Biochemist: The starting design is a nanobody against thiamine diphosphokinase from Actinomycetota.

Target: MRPDCRVLIVASASPEQLIGIETRPDVVIAADSGLHALLAAGWIPDRLIGDLDSADPSAVQIAAEGGAVVDRYPVGKNETDLELALAAAVDAGATEIRVVVRSDGRLDHQLANLFALAKPDWSTAEVRANVGDHVVWVVRGERRLEVEIGQHLALLPIGGPARLTTCGVAFPLANEVLSAFDGRGIANEATESVVSLGVSDGVVLVVSSPAQADDPNDTTDSVASAAQPGS

Nanobody: DVQLVESGGGLVQPGGSLRLSCAASGFTVRSYSMGWFRQAPGKEREFIGTIFANRDLTWYAVSEKGRFTISRDNSKNTLYLQMNSLRPEDTAVYYCARYEGPYGPGGYAYWGQGTLVTVSS

The two are predicted to dock like this:
């Protein structure tokens, strides 16, 4: 049995998104300008990855002086900095990867990030991302998701259709094919605090959003975007 | 009991300098990353800079680079913010904070009550 290795990847993010990570990661990787959020939150990462053309040179120097391994790549490379960081996490033996990235950047970058999360290259790890105030799980096979009852969930096949079984949601699926090109999976809701998915074919992104649009006045915020108490 | 007490604020003319202090009790300042923040009336709290745990490394917001310096005196268990070339836009309540980092409840779980800096002619 492989020992747990928890990797945190911080890409273009705000320091507020780092609040509430309660379990110490074994490895922290800064990708792109994610370095700035980590330094503002009082952290020096273990690794800094990317072309670093948008990174403040003094921040890079501080990271290196603090012991970070700096992996600089050529400008114009084919891989995104997030893809390079995900690969580095797998090379480090990650069993769990959490990515933190903001949602208020360019749409094309956000879409590329979501596609990058789903690459089979990191299928040996459980991948989860905080994208702004949303949580994205990459599901291949069986997974249990800890959620809040009433939390809105979207089930989005990626790379093709997916065959899945779901439990603990308002509109469950029983060994059904969900097409990547219709909206059938996007209006679901947790009815239990643990949602179970079994994906027998394909890959599904499960996207949670703050309890909002279709959920009248629930007093709880979404787990992924919940602000820390005391501000 | 963790406590942080800021002092050294006051009225200063544009172009002037001021040194703020953050006296810590209940923990050793060197053992934690510590930050300075400020909040102008009607605005969100703004990050100024960080000094990292067990190191003499500092990191500053881009807008404050070169004017502000963070230091600590471990023998007095005190964190400092040296502010030079002050401008009216620096008028704010200044806070020090101890990071809990990503390993606990909330990133900045301990804050001082703040010290007011007013920059005006």
């Amino acid at each position: 049995m492989r020992p747990d290795c928890r990797v945190l990847i911080v890409a273009s993010a705000s320091p507020e998104q780092l609040i509430g990570i309660e379990t110490r990661p074994d490895v922290v990787i800064a990708a792109d300008s994610g370095l700035h959020a980590l330094l503002a939150a009082g952290w020096i990462p273990d690794r800094l990855i990317g072309d670093l053309d948008s990174a403040d040179p003094s921040a890079v120097q501080i990271a290196a002086e603090g012991g970070a391994v700096v992996d600089r790549y050529p400008v114009g490379k084919n891989e995104t900095d997030l893809e390079l960081a995900l690969a580095a996490a797998v090379d480090a033996g990650a069993t769990e990867i959490r990515v933190v990235v903001r949602s208020d950047g360019r749409l094309d970058h956000q879409l590329a990030n979501l596609f990058a999360l789903a690459k089979p290259d990191w299928s040996t790890a459980e991948v989860r991302a905080n994208v702004g105030d949303h949580v994205v799980w990459v599901v291949r096979g069986e997974r249990r998701l800890e959620v809040e009852i009433g939390q809105h969930l979207a089930l989005l096949p990626i790379g093709g259709p997916a065959r899945l079984t779901t439990c603990g949601v308002a509109f469950p699926l029983a060994n059904e094919v969900l097409s990547a090109f219709d909206g059938r999976g996007i209006a679901n809701e947790a009815t239990e605090s643990v949602v179970s998915l079994g994906v027998s074919d394909g890959v599904v992104l499960v996207v949670s959003s703050p309890a909002q649009a279709d959920d009248p006045n629930d007093t709880t915020d979404s787990v992924a975007s919940a602000a820390q108490p005391g501000s | 009991d963790v406590q942080l007490v800021e002092s050294g604020g006051g009225l200063v003319q544009p172009g002037g300098s001021l040194r703020l202090s953050c006296a810590a009790s209940g923990f050793t300042v060197r053992s934690y990353s510590m930050g300075w923040f400020r909040q102008a009336p009607g605005k969100e709290r703004e990050f100024i800079g960080t000094i990292f745990a067990n190191r003499d490394l500092t990191w500053y917001a881009v807008s404050e680079k070169g004017r502000f310096t963070i230091s600590r005196d471990n023998s007095k268990n005190t964190l400092y913010l040296q502010m030079n070339s002050l401008r009216p836009e620096d008028t704010a309540v200044y806070y020090c904070a101890r990071y809990e980092g990503p390993y606990g409840p909330g990133g900045y779980a301990y804050w001082g009550q703040g010290t007011l800096v007013t920059v005006s002619s």

How does it sit?

Structural biologist: All structures and outcomes here are computed, not measured. Numbering runs sequentially along each chain. In CDR2, Phe52 lies against the target's Leu39 and Gly42–Ile44 loop, while Trp59 reaches the helices bearing His36 and Ile62. CDR3 meets the target around Arg24, Ala41 and Trp43.

Biochemist: Would ordering G101D give me a better binder?

Structural biologist: Yes, a better predicted binder, and it becomes the current lead. Gly101 in CDR3 only grazes the target's Trp43, whereas aspartate forms a salt bridge with its Arg24. That charge pairing probably explains the gain.

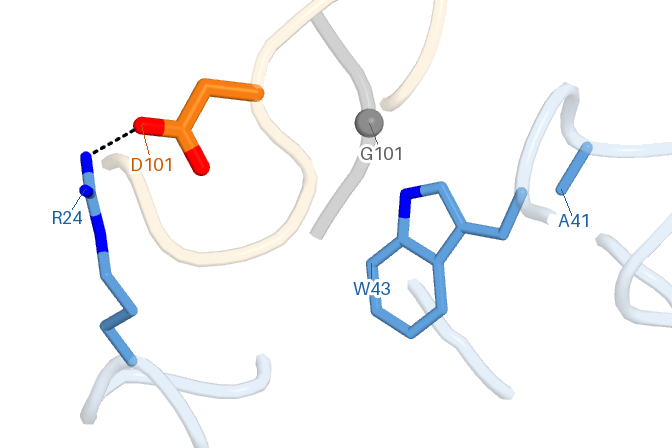
G101D near target Arg24, Ala41 and Trp43, with the old side chain gray, the new orange and target residues blue. Dashes in these pictures mark polar contacts in a single prediction; the discussion ignores those that don't recur across predictions.

Biochemist: Could F52D with P102Q cost the binder some grip?

Structural biologist: Yes, the predicted grip loosens sharply, and no reliable pose emerges. Phe52 had covered the target's Leu39, Ile44 and Ile62, and Pro102 its Trp43. A charge would suit that greasy patch poorly, but either edit could contribute.

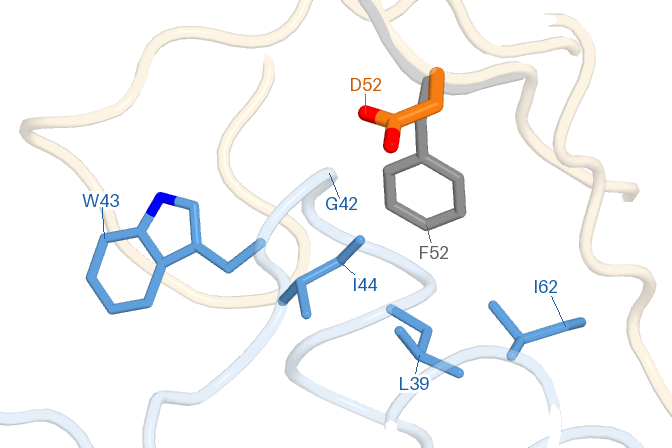
F52D laid onto the earlier pose, near target Leu39, Ile44 and Ile62.

Biochemist: Is binding preserved, improved or reduced following F52L alone?

Structural biologist: Greatly reduced in the prediction, again without a trustworthy pose. Leucine is hydrophobic too, so the patch seems to need the ring's size or flat face.

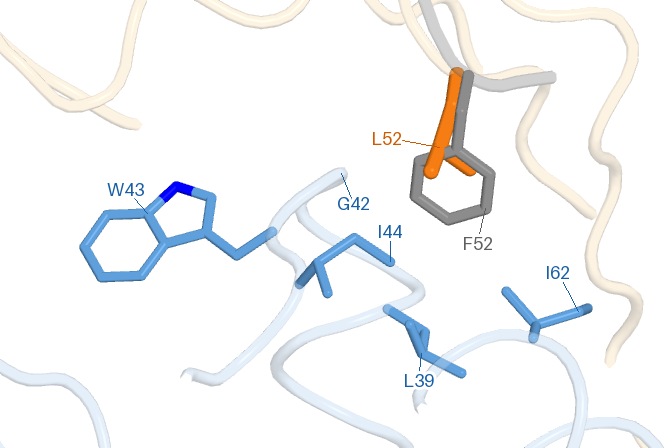
F52L near target Leu39, Ile44 and Ile62.

Biochemist: Were the binder to carry E100K and G104L, how would it fare?

Structural biologist: Likely far better, and both are kept. Gly104 hardly reached the target's Ile21; leucine lies along its Glu22, Thr23 and Arg24. Lys100 replaces a glutamate with no steady contact and skims the target's Ile19 and Glu22. The binder's Pro105 also gains packing, though some polar contacts elsewhere go. Better loop coverage and charge matching may both help.

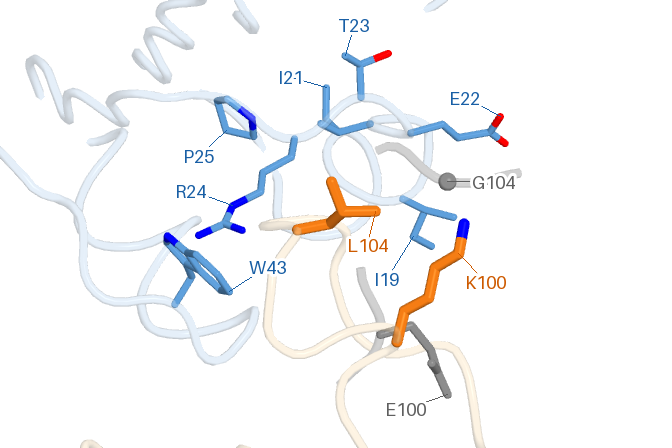
G104L and E100K near target Ile19, Glu22, Thr23 and Arg24, with the old binder laid onto the new pose.

Biochemist: Would F52N give me a better binder than I have now?

Structural biologist: No, a far worse one is expected, with no dependable placement. A small polar amide presumably cannot replace the ring against the target's Leu39, Trp43 and Ile44.

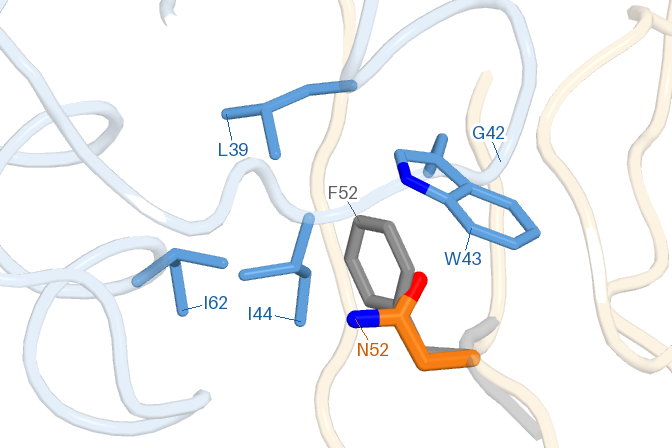
F52N laid onto the earlier pose, near target Leu39, Trp43 and Ile44.

Biochemist: Could T58A with L104I loosen the grip?

Structural biologist: No, the modelled grip tightens, making this the current lead. Ile104 keeps leucine's contacts and adds the target's Ile21, perhaps because its branching fits the loop better. Binder position 58 only brushes the target's Ile62 either way, but neighboring Trp59 gains a hydrogen bond to target Ser58, so neither edit gets sole credit.

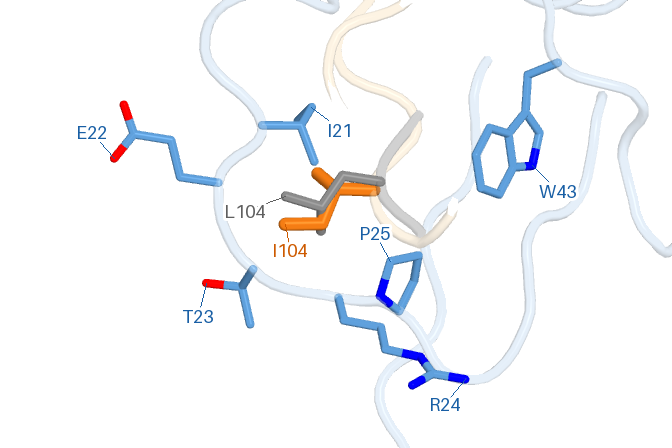
L104I beside the target's Ile21–Pro25 loop.

Biochemist: What happens to binding following L57Y and Y103R?

Structural biologist: It is predicted to fall steeply. Leu57 in CDR2 rests on the target's Ile62 and Glu65; tyrosine keeps only Ile62. Tyr103 leans on the target's Arg24, which arginine scarcely touches, possibly because like charges repel.

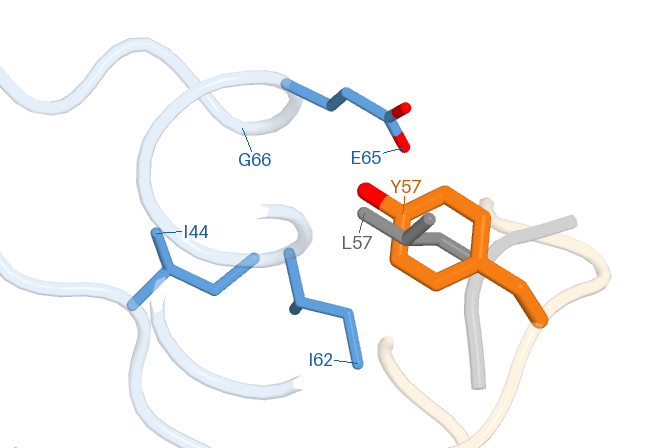
L57Y near target Ile62 and Glu65.

Biochemist: How would L57W fare against the current lead?

Structural biologist: Likely worse. Tryptophan reaches the target's Ile44 and Gly66 and keeps Glu65, but leaves Ile62. Leucine's fit against that helix may matter more than added bulk.

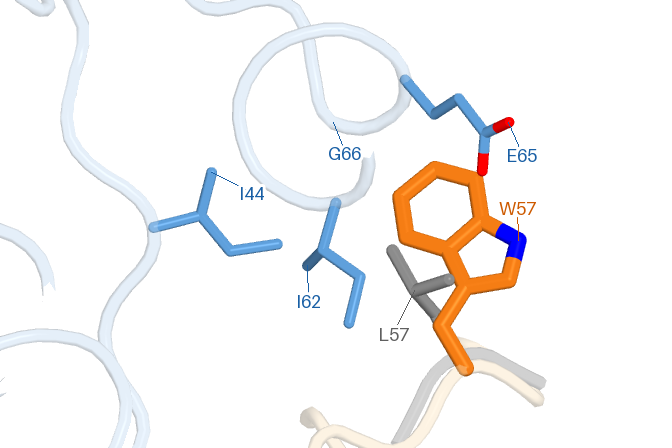
L57W near target Ile44, Ile62, Glu65 and Gly66.

Biochemist: Would ordering L57G with Y103W get me a better binder?

Structural biologist: No, a worse one, by prediction. Trp103 lies against the target's Arg24 as tyrosine did, while Gly57 gives up leucine's helix contacts. That lost packing is a plausible cause, though this trial doesn't isolate it.

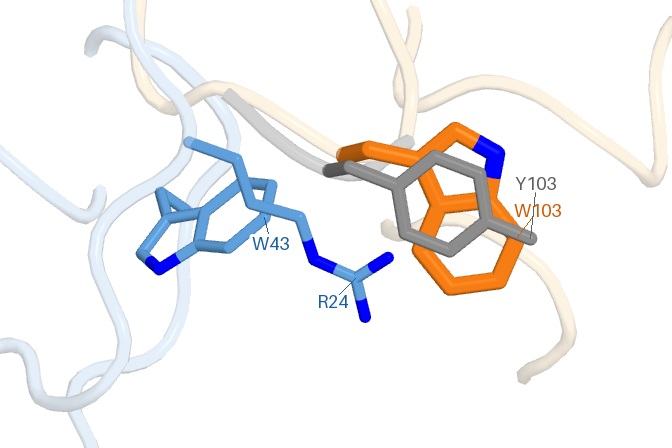
Y103W near target Arg24 and Trp43.

Biochemist: Could Y99Q with A109S cost some grip?

Structural biologist: No, the computed grip tightens, and both CDR3 edits carry forward. Tyr99 rested on the target's Trp43; glutamine merely grazes it and Gly42. Position 109 has no steady contact before or after. The binder's Pro105 picks up target Ile21, but the contacts don't clearly explain the gain.

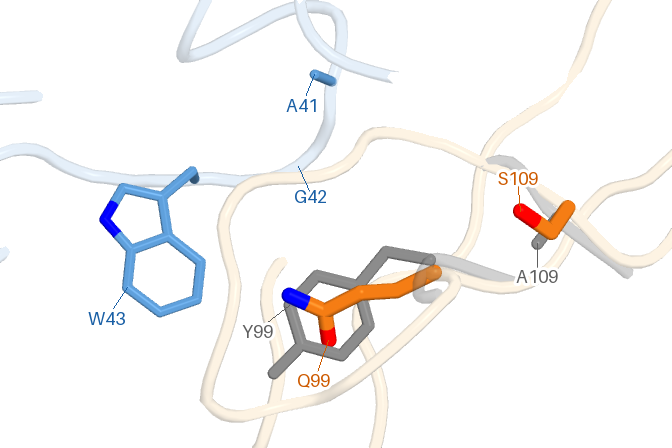
Y99Q and A109S with target Ala41, Gly42 and Trp43.

Biochemist: Is binding preserved, improved or reduced following F52L with I104V?

Structural biologist: Reduced, as modelled. Val104 keeps isoleucine's partners. Leu52 has a pose in this background, holding the target's Gly42 and Ile44 but losing Leu39, Trp43 and Ile62. Given the trial of F52L alone, the missing ring is the likelier cause.

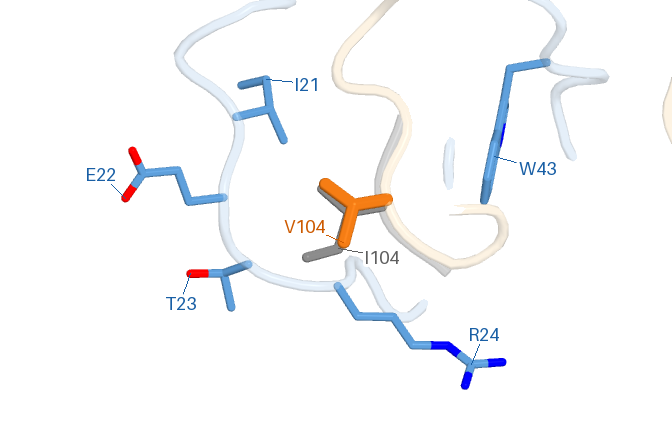
I104V beside target Ile21–Arg24.

Biochemist: Were the binder to carry Y103G and P105F, how would it compare?

Structural biologist: Likely worse than the current lead. Gly103 all but loses the target's Arg24. Pro105 nestles among the target's Leu8, Ile21, Pro25 and Trp43; phenylalanine trades Pro25 for Leu18 and Leu38. The binder's Ile104 also loses contacts, suggesting that CDR3 shifts.

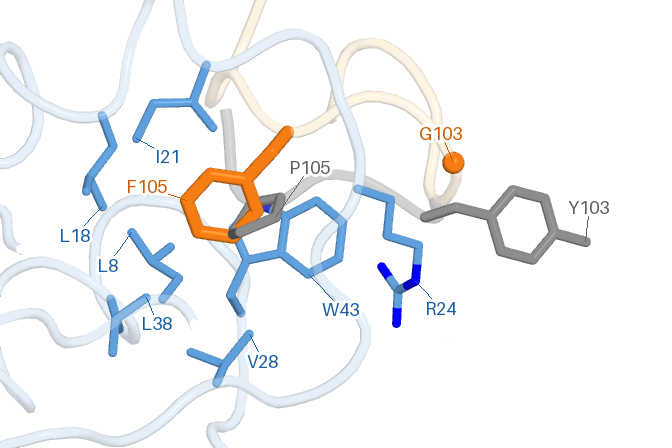
P105F and Y103G near target Leu8, Leu18, Arg24 and Leu38.

Biochemist: Would I104G with P105G make a better binder?

Structural biologist: No, a much worse one is predicted. The glycines only skim the target's Ile21–Arg24 stretch and Trp43, and the binder's Tyr103 slips off target Arg24. Removing both side chains probably costs hydrophobic packing and loop stiffness together.

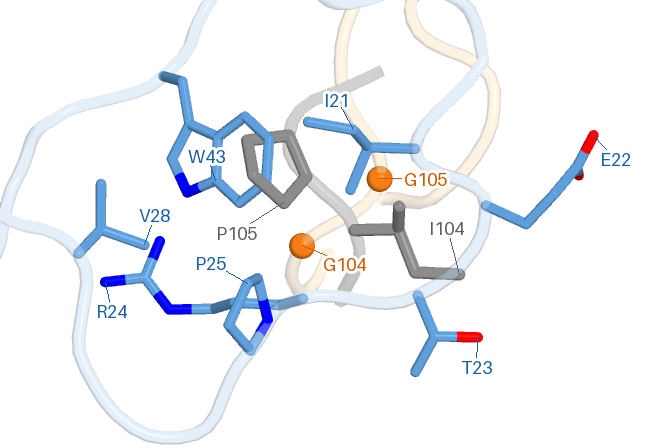
P105G and I104G near target Ile21–Pro25 and Trp43.

Biochemist: Could P102M weaken the grip?

Structural biologist: No, the expected grip stays about the same, so the current lead stands. Proline and methionine both make only glancing contact with the target's Trp43, which may leave little to gain or lose.

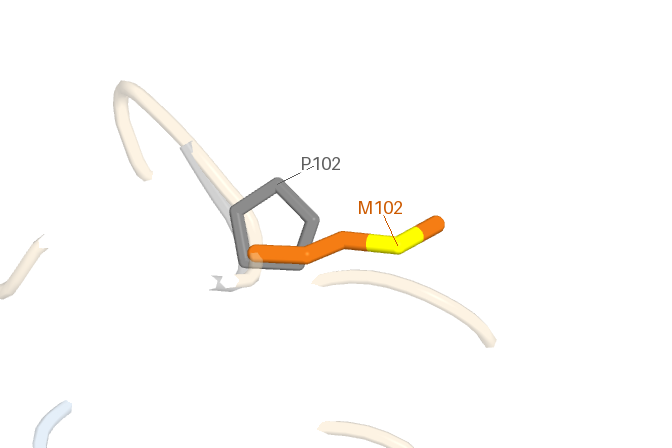
P102M, with no target residue close enough to draw.

Biochemist: How does binding respond to Y103D with P105T?

Structural biologist: Predicted binding drops. Asp103 loses tyrosine's contact with the target's Arg24 and forms no salt bridge in its place. Of proline's target partners, Thr105 keeps only Trp43. New hydrogen bonds to the target's backbone elsewhere apparently don't compensate.

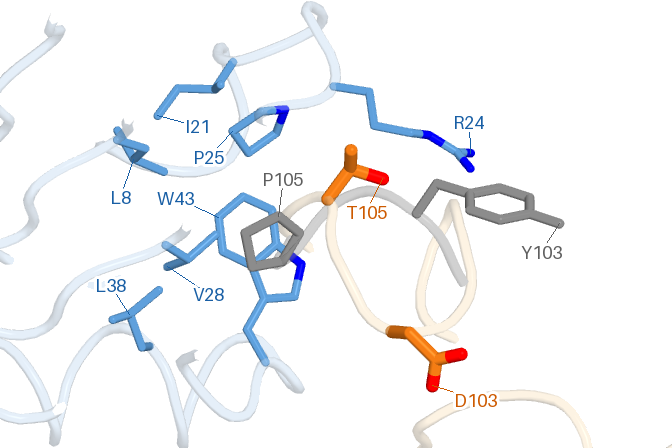
P105T and Y103D near target Leu8, Arg24, Pro25 and Trp43.

Biochemist: How would a binder carrying F52Y fare?

Structural biologist: Likely on par with the current lead, which stays. Tyrosine retains most of the ring's packing and adds a hydrogen bond to the target's Leu39 backbone, but loses its Ile62. The aromatic ring seems to be what counts.

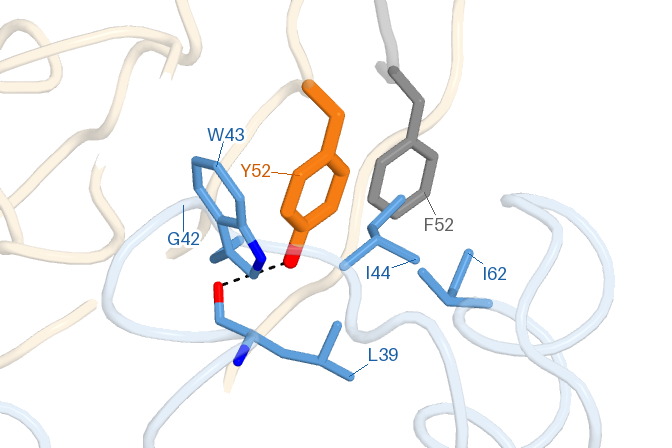
F52Y near target Leu39, Trp43, Ile44 and Ile62.

Biochemist: Which design comes out best overall?

Structural biologist: The one carrying T58A, Y99Q, E100K, G101D, G104I and A109S. It has a confidently modelled interface and is predicted to bind far better than the start.

Its sequence: DVQLVESGGGLVQPGGSLRLSCAASGFTVRSYSMGWFRQAPGKEREFIGTIFANRDLAWYAVSEKGRFTISRDNSKNTLYLQMNSLRPEDTAVYYCARQKDPYIPGGYSYWGQGTLVTVSS

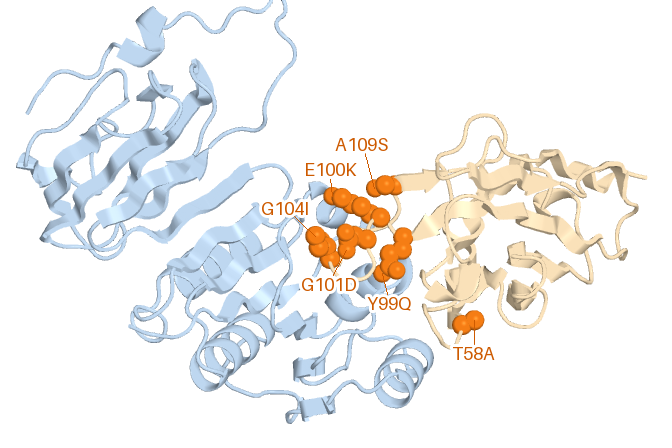
The final complex, with the target pale blue, the binder pale orange and side chains that differ from the start as orange spheres.

Biochemist: So what does this target want from a binder?

Structural biologist: The predictions favor packing on both sides of the target's Trp43. In CDR2, that means phenylalanine or tyrosine at 52 over the target's Leu39 and Ile44, and leucine at 57 against its Ile62. The binder's Trp59 also packs broadly, while Ser33 and Arg55 hydrogen-bond to target backbone, though no trial varies them.

In CDR3, they favor aspartate at 101 and an aromatic at 103 near the target's Arg24, isoleucine at 104 along its Ile21–Arg24 loop, and proline at 105 against its Leu8 and Trp43. The evidence for 103 to 105 comes from paired edits, so it is less certain.

They disfavor losing the ring at 52, large aromatics at 57 and, more tentatively, charges at 103 or glycine in place of a packing side chain.